# Minibinder variants against a Solimonas DUF1795 protein

The target was a DUF1795 domain-containing protein from Solimonas.

Target sequence: MRRLLWSILLLAGVAGCQHEPGPRPVDVPATGMQLQLPGSWQLDSSPGSLLFALPVEQGKVVGRSFFLVSSDPMREQPSGRPATLESYVQFKEAQGRAQARDYRVVESRRLQLDGVEVELREVELGGQMETRRSLAGLLVRGQEGLLLVGSAPADDFPRLRRDFEGVIRSLRWNDAVP

Starting binder: RKFFFEEQAAFLVAEMLEDVEGTDDPRAIRRFLRRIFRILARLYREYRRAMRDEDDDDEDDED

This is the structural model for those sequences.
Amino acid sequence: MRRLLWSILLLAGVAGCQHEPGPRPVDVPATGMQLQLPGSWQLDSSPGSLLFALPVEQGKVVGRSFFLVSSDPMREQPSGRPATLESYVQFKEAQGRAQARDYRVVESRRLQLDGVEVELREVELGGQMETRRSLAGLLVRGQEGLLLVGSAPADDFPRLRRDFEGVIRSLRWNDAVP
Amino acid sequence: RKFFFEEQAAFLVAEMLEDVEGTDDPRAIRRFLRRIFRILARLYREYRRAMRDEDDDDEDDED
């Protein structure tokens, strides 16, 4: 009797929660991370440490917006010490300031996500064609700097920021990380 | 070129997405995503190789 009632409850639960409304887990295999992306976003992950996703709003691709995961090989420090989050953040900031016309840090702070310290940073990037905003999560794991960034035209960014932050904050590590 | 992904991704997305902006056709979106991923994956591998080789080869450019 009890086993039949539990079986009925399981079937009802599965039928009600599978599709479109919720976030979906997405692995980034070479990094060992898993993220929760909005179910409406369109993506096709490549092998390695690259993820590329397009935000979708009301069934349509949002402008020139995207979410990206990438990695940078970290050089061993001259002292033989491992790379640090501070050195990675400085490296990426120097890249941004050298390449972007008007690189400006709007806000930054540090988070702990599944046992790893992450720099969460909003930047504005001026260019000839458009001003863009991005929200980036920067972290170091092993000999890799990892970048998780949501980017959008400045006019579109405010309505995407919560989703970008939600994806970054969803970060979890798979136990089988190489 | 060490700012390989942020600038190039934004440029590629802008050019490629103009072809699918406002569409809800999943086959068209998937086709462009596969093309973008293929290009980005190649550029990413080239970036990582260049970062390693550039450390070894920077002094050869001084001649």
């Amino acid at each position: 009797m009890r086993r039949l009632l539990w079986s009925i409850l399981l079937l009802a639960g599965v039928a009600g929660c599978q599709h479109e409304p919720g976030p979906r887990p997405v692995d980034v295999p070479a990094t060992g991370m898993q993220l929760q992306l909005p179910g409406s976003w369109q993506l096709d992950s490549s092998p390695g440490s690259l993820l590329f996703a397009l935000p979708v709003e009301q069934g349509k691709v949002v402008g020139r917006s995207f979410f990206l995961v990438s990695s940078d090989p970290m050089r061993e420090q001259p002292s033989g010490r491992p790379a640090t989050l501070e050195s990675y953040v400085q490296f990426k900031e120097a890249q941004g300031r050298a390449q972007a016309r008007d690189y400006r840090v709007v806000e930054s702070r540090r988070l702990q996500l599944d046992g790893v310290e992450v720099e969460l940073r909003e930047v504005e990037l001026g260019g000839q064609m458009e001003t863009r905003r991005s929200l980036a999560g920067l972290l170091v794991r092993g000999q890799e700097g990892l970048l998780l960034v949501g980017s959008a035209p400045a006019d579109d960014f405010p309505r995407l920021r919560r989703d970008f932050e939600g994806v970054i904050r969803s970060l979890r590590w798979n136990d089988a990380v190489p | 070129r060490k700012f390989f992904f942020e600038e190039q991704a934004a440029f590629l997305v802008a050019e490629m997405l103009e072809d699918v902006e406002g569409t809800d056709d999943p086959r068209a979106i998937r086709r462009f995503l596969r093309r973008i991923f293929r290009i980005l994956a190649r550029l990413y591998r080239e970036y990582r190789r260049a970062m390693r080789d550039e450390d070894d080869d920077d002094e050869d450019d001084e001649d």

All structures and binding outcomes here came from computational predictions, not measurements.

## 1. Glu21 to Phe

Binder Glu21, a loop residue resting against target Gly63, was changed to Phe. By the model, this variant was less likely to bind than the starting design. It could not be placed reliably on the target, so its contacts were unknown. A bulky aromatic ring may have suited this loop poorly.

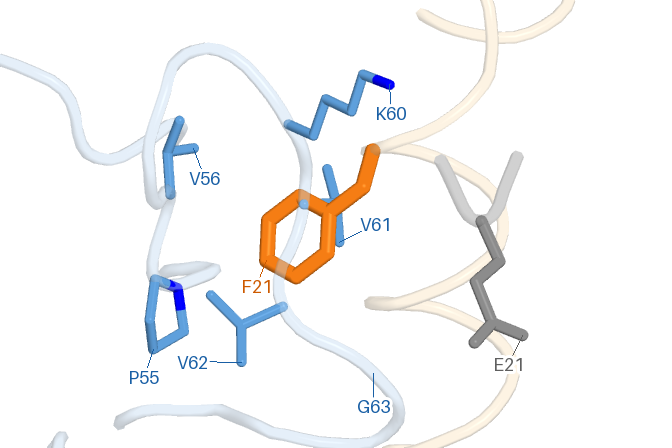
Glu21 to Phe, overlaid on the earlier pose, with the old side chain in gray, the new one in orange and target residues, including Val61 and Gly63, in blue. Dashes in these pictures mark polar contacts in a single prediction; the text follows the consensus of the predictions, so the two can differ.

## 2. Phe3 to Arg

Phe3, in the binder's N-terminal loop, lay against target Gln99 and was mutated to Arg. The result was a predicted loss. No dependable pose emerged, though a flexible, charged side chain may have been a poor substitute for the ring's flat packing surface.

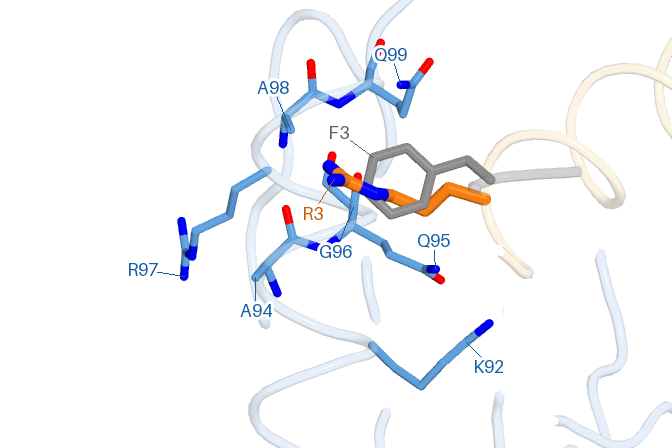
Phe3 to Arg, overlaid on the earlier pose, near target Gln95 and Gln99.

## 3. Phe3 to Trp

The same binder residue, Phe3 beside target Gln99, was changed to Trp. Predicted affinity was about the same, and the starting design remained the current lead. Trp3 kept the Gln99 contact, and its backbone hydrogen-bonded to target Gln95. One aromatic ring apparently could stand in for another.

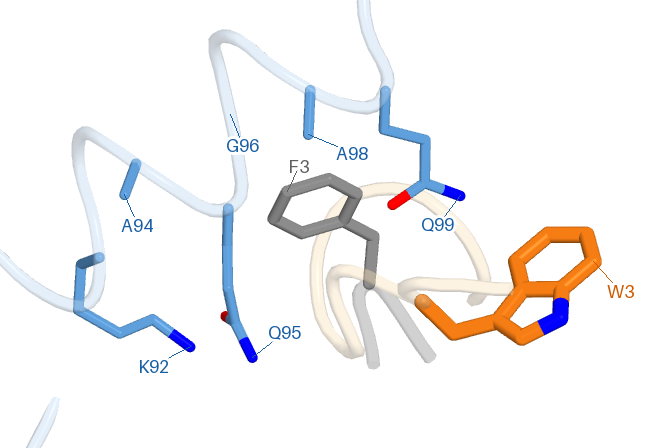
Phe3 to Trp, with target Gln95, Gly96 and Gln99.

## 4. Ala10 to Arg

In binder helix 1, Ala10 touched target Phe66 and was replaced with Arg. Predicted affinity was lower. The model found no convincing placement, perhaps because a long, charged side chain was hard to accommodate against that aromatic surface.

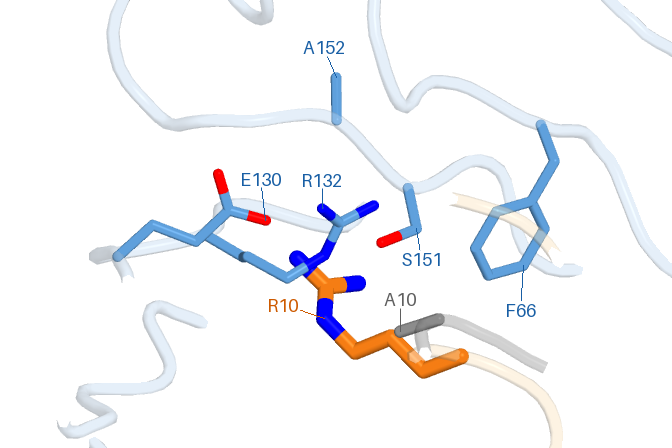
Ala10 to Arg, overlaid on the earlier pose, near target Phe66 and Arg132.

## 5. Asp55 to Gln

Asp55 in binder helix 2, which formed a salt bridge with target Arg75, was changed to Gln. The variant was about as likely to bind, by the model, and was not kept. Neutral Gln55 still touched Arg75, without the salt bridge. Elsewhere, binder Met51 reached target Pro73, while binder Leu17 left target Leu54. The charge pair probably contributed little, as is common for exposed salt bridges.

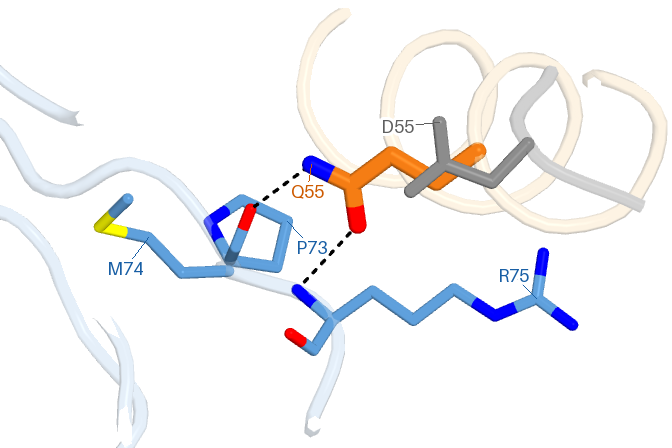
Asp55 to Gln near target Pro73 and Arg75, with the old binder overlaid on the new pose.

## 6. Ala41 to Tyr

Ala41 in binder helix 2 only grazed target Leu50 and was mutated to Tyr. Predicted affinity barely moved, leaving the current lead in place. Tyr41 also just brushed Leu50, and binder Tyr44 lost its hydrogen bond to the backbone of target Ser71. The added ring seemed to find little to pack against.

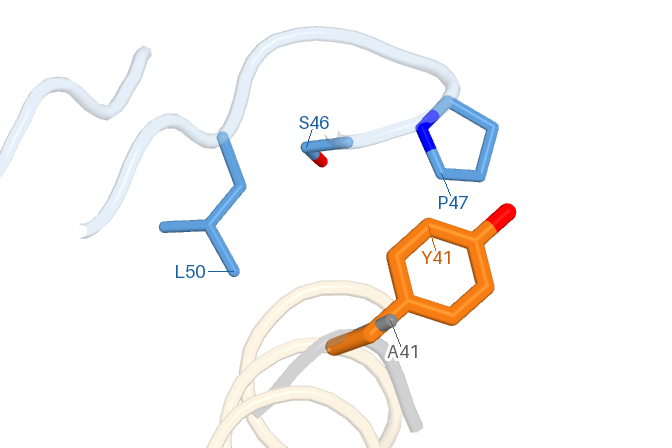
Ala41 to Tyr, with target Ser46, Pro47 and Leu50.

## 7. Phe3 to Gln

Binder Phe3, the loop residue against target Gln99, was replaced with Gln. This made the design less likely to bind, by the model, and its pose was uncertain. Since neutral Gln and charged Arg both fell short while Trp was tolerated, losing the aromatic surface was a likelier cause than charge alone.

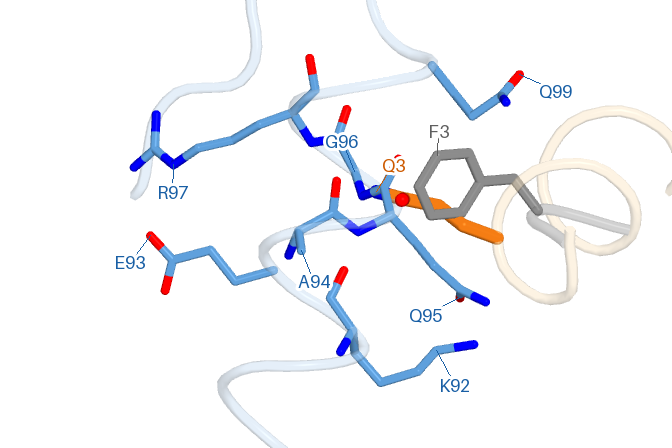
Phe3 to Gln, overlaid on the earlier pose, near target Gln95 and Gln99.

## 8. Thr23 to Ser

Thr23, in the loop between the binder's helices, lightly touched target Gly59, Lys60 and Val61. Changing it to Ser brought a large predicted gain, and this variant became the current lead. Ser23 only skimmed Lys60, so its contacts did not explain the improvement. Removing the branching methyl group may have let the loop settle into a more favorable shape.

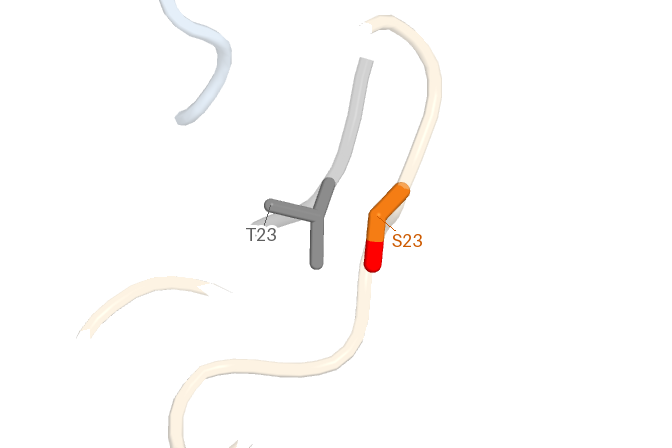
Thr23 to Ser, with no target residue close enough to be drawn.

## 9. Ala10 to Ile

In the current lead, Ala10 of binder helix 1 sat against target Phe66 and Arg132. With Ile in its place, predicted affinity was higher, and the mutation was carried forward alongside Ser23. Ile10 packed against target Phe66 and Leu125.

Contacts also shifted along the helix. Binder Glu6, Glu7 and Phe11 picked up target Lys92, Gly96 and Ala100, respectively. Binder Lys2 lost a backbone hydrogen bond to target Gln99, and binder Phe4 and Phe5 parted from target Gly96 and Leu68. Ile probably filled a hydrophobic space that Ala left partly empty and that suited Arg poorly.

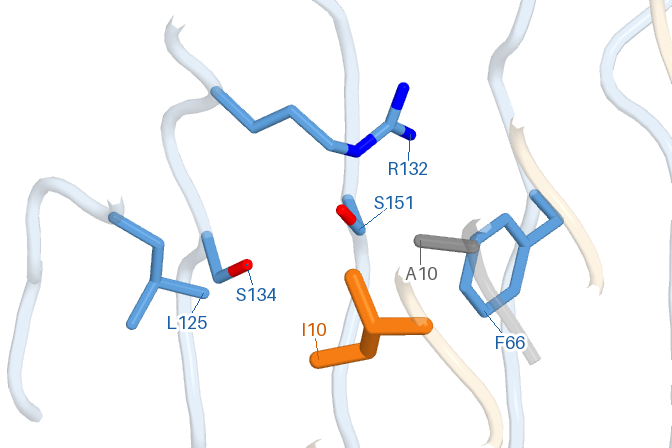
Ala10 to Ile, with target Phe66, Leu125 and Arg132.

## 10. Glu21 to Ile

Binder loop residue Glu21, which by now touched target Gly63 and formed a salt bridge with target Arg64, was changed to Ile. There was no clear predicted gain or loss, so Glu stayed. Ile21 touched both residues but could not pair with the charge. Binder Glu18 lost contact with Arg64, and binder Gly22 and Ser23 lost their backbone hydrogen bonds with target Val61. Nonpolar packing may have offset these losses. Ile is smaller than the Phe tried earlier, although the two were tested in different backgrounds.

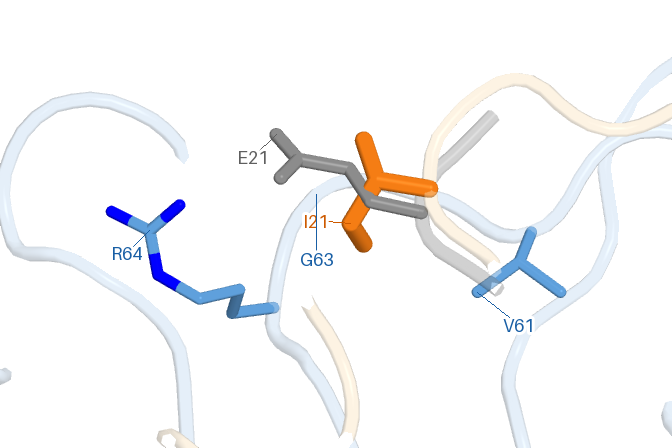
Glu21 to Ile, with target Val61, Gly63 and Arg64.

## 11. Gln8 to Asp

Gln8 in binder helix 1, in marginal contact with target Gln99, was mutated to Asp. Predicted affinity was essentially unchanged, and the current lead stood. Asp8 was similarly peripheral, which probably explained why a shorter, negatively charged side chain mattered so little.

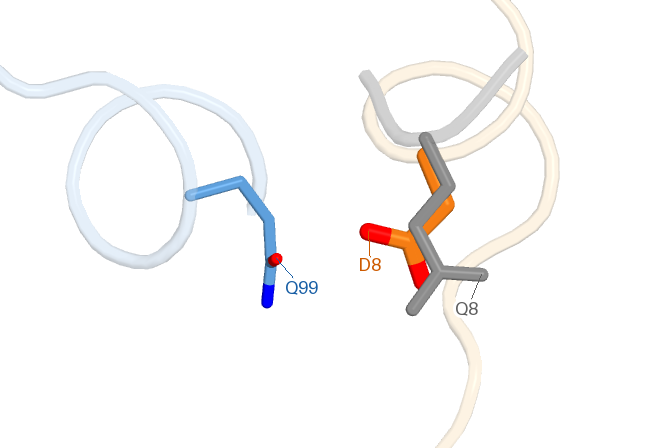
Gln8 to Asp, with target Gln99.

## 12. Phe37 to His

Phe37 in binder helix 2 spread across target Asp44, Ser45, Ser46, Leu50 and Phe52. The His variant was about equally likely to bind, by the model, and was not adopted. His37 retained only Asp44 and Ser46, and binder Tyr44 lost its hydrogen bond to target Ser49. A polar ring may have suited those polar neighbors well enough to make up for reduced hydrophobic packing.

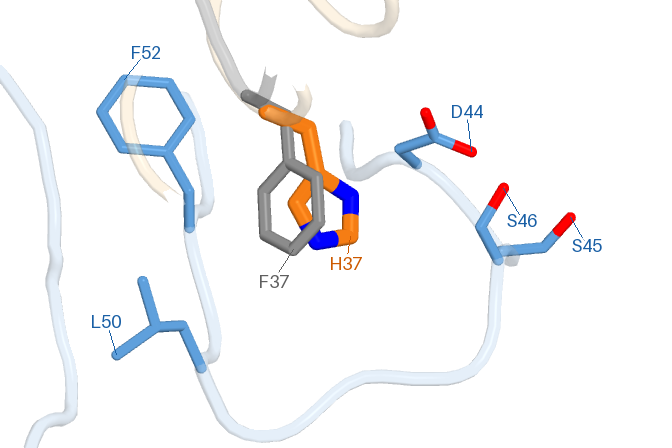
Phe37 to His, with target Asp44, Ser46, Leu50 and Phe52.

## 13. Ala14 to Leu

Ala14 in binder helix 1, which lay against target Arg132, was replaced with Leu. A predicted loss followed. Leu14 still touched Arg132, and binder Phe32 gained target Phe52, but binder Glu6, Glu7 and Ile10 lost their packing with target Lys92, Gly96 and Phe66, respectively. The larger side chain may have wedged helix 1 away from the surface.

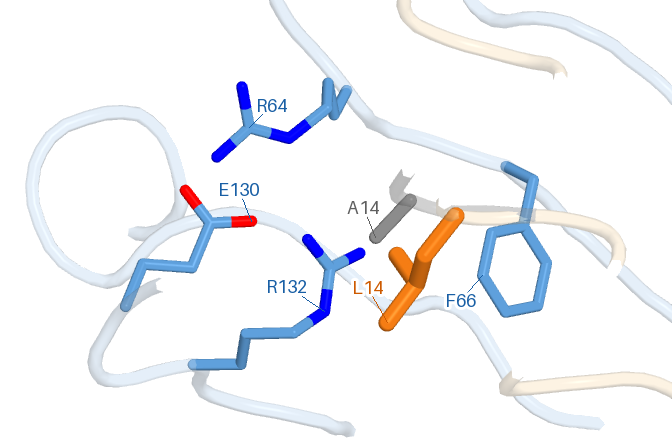
Ala14 to Leu, with target Arg64, Phe66, Glu130 and Arg132.

## 14. Arg30 to Leu

Arg30 in binder helix 2 made only glancing contact with target Leu43 and Asp44. Mutating it to Leu left the design far less likely to bind, by the model, with no trustworthy pose. Such slight contacts did not account for so large an effect. Arg may have offered a favorable charge near Asp44 or helped stabilize the binder's own fold.

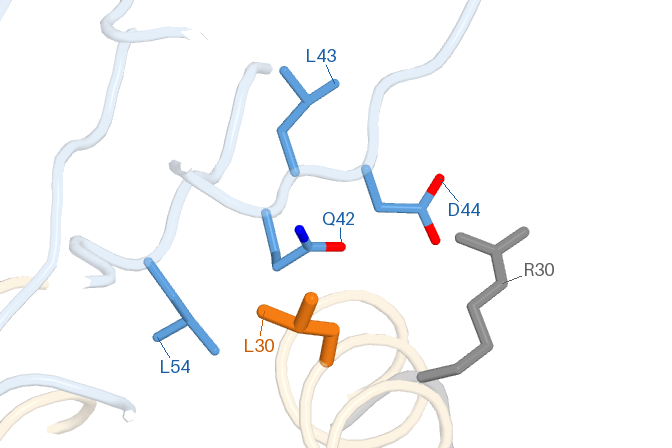
Arg30 to Leu, overlaid on the earlier pose, near target Leu43 and Asp44.

## 15. Val13 to Ala

Val13 in binder helix 1, nestled against target Phe52 and Phe66, was changed to Ala. Predicted affinity was higher, and the variant became the current lead. Ala13 touched the same rings, so no new partner explained the result. Its smaller side chain may have fitted more comfortably, and Ala also favors a helix more than Val does.

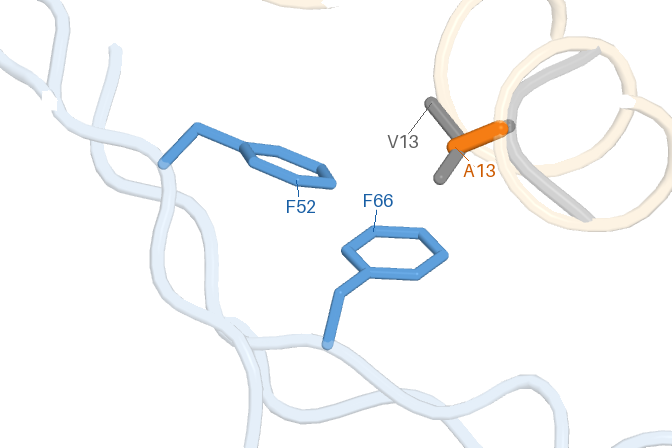
Val13 to Ala, with target Phe52 and Phe66.

## The best design and what the predictions favored

The best design combined Thr23 to Ser, Ala10 to Ile and Val13 to Ala. Its predicted affinity was far higher than the starting binder's, and its interface was modelled with confidence.

Final binder: RKFFFEEQAIFLAAEMLEDVEGSDDPRAIRRFLRRIFRILARLYREYRRAMRDEDDDDEDDED

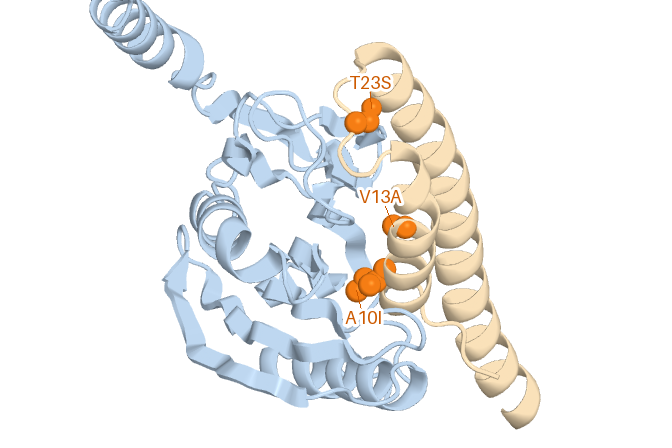
The final complex, with the target in pale blue, the binder in pale orange and the side chains that differ from the start as orange spheres.

The predictions favored a hydrophobic center over target Phe52, Leu54 and Phe66, supplied by binder Ile10, Ala13 and Leu17 in helix 1 and Phe32, Leu33, Ile36, Phe37 and Leu40 in helix 2. Around it, binder Glu6, Glu21 and Arg48 formed salt bridges with target Lys92, Arg64 and Glu144, respectively. Binder Tyr44 hydrogen-bonded to target Ser49 and Ser71, and the binder backbone at Gly22 and Ser23 paired with target Val61. Most of these positions were never varied, so their individual importance was untested.

Among the binder positions that were varied, the model preferred a medium-sized hydrophobic side chain at 10, small ones at 13 and 14, Ser at 23, Arg at 30 and, in the starting background, an aromatic ring at 3. It was largely indifferent to the mutations tried at 8, 37, 41 and 55. The predictions argued against Arg or Gln at 3, Arg at 10, Leu at 14, Phe at 21 and, most strongly, Leu at 30.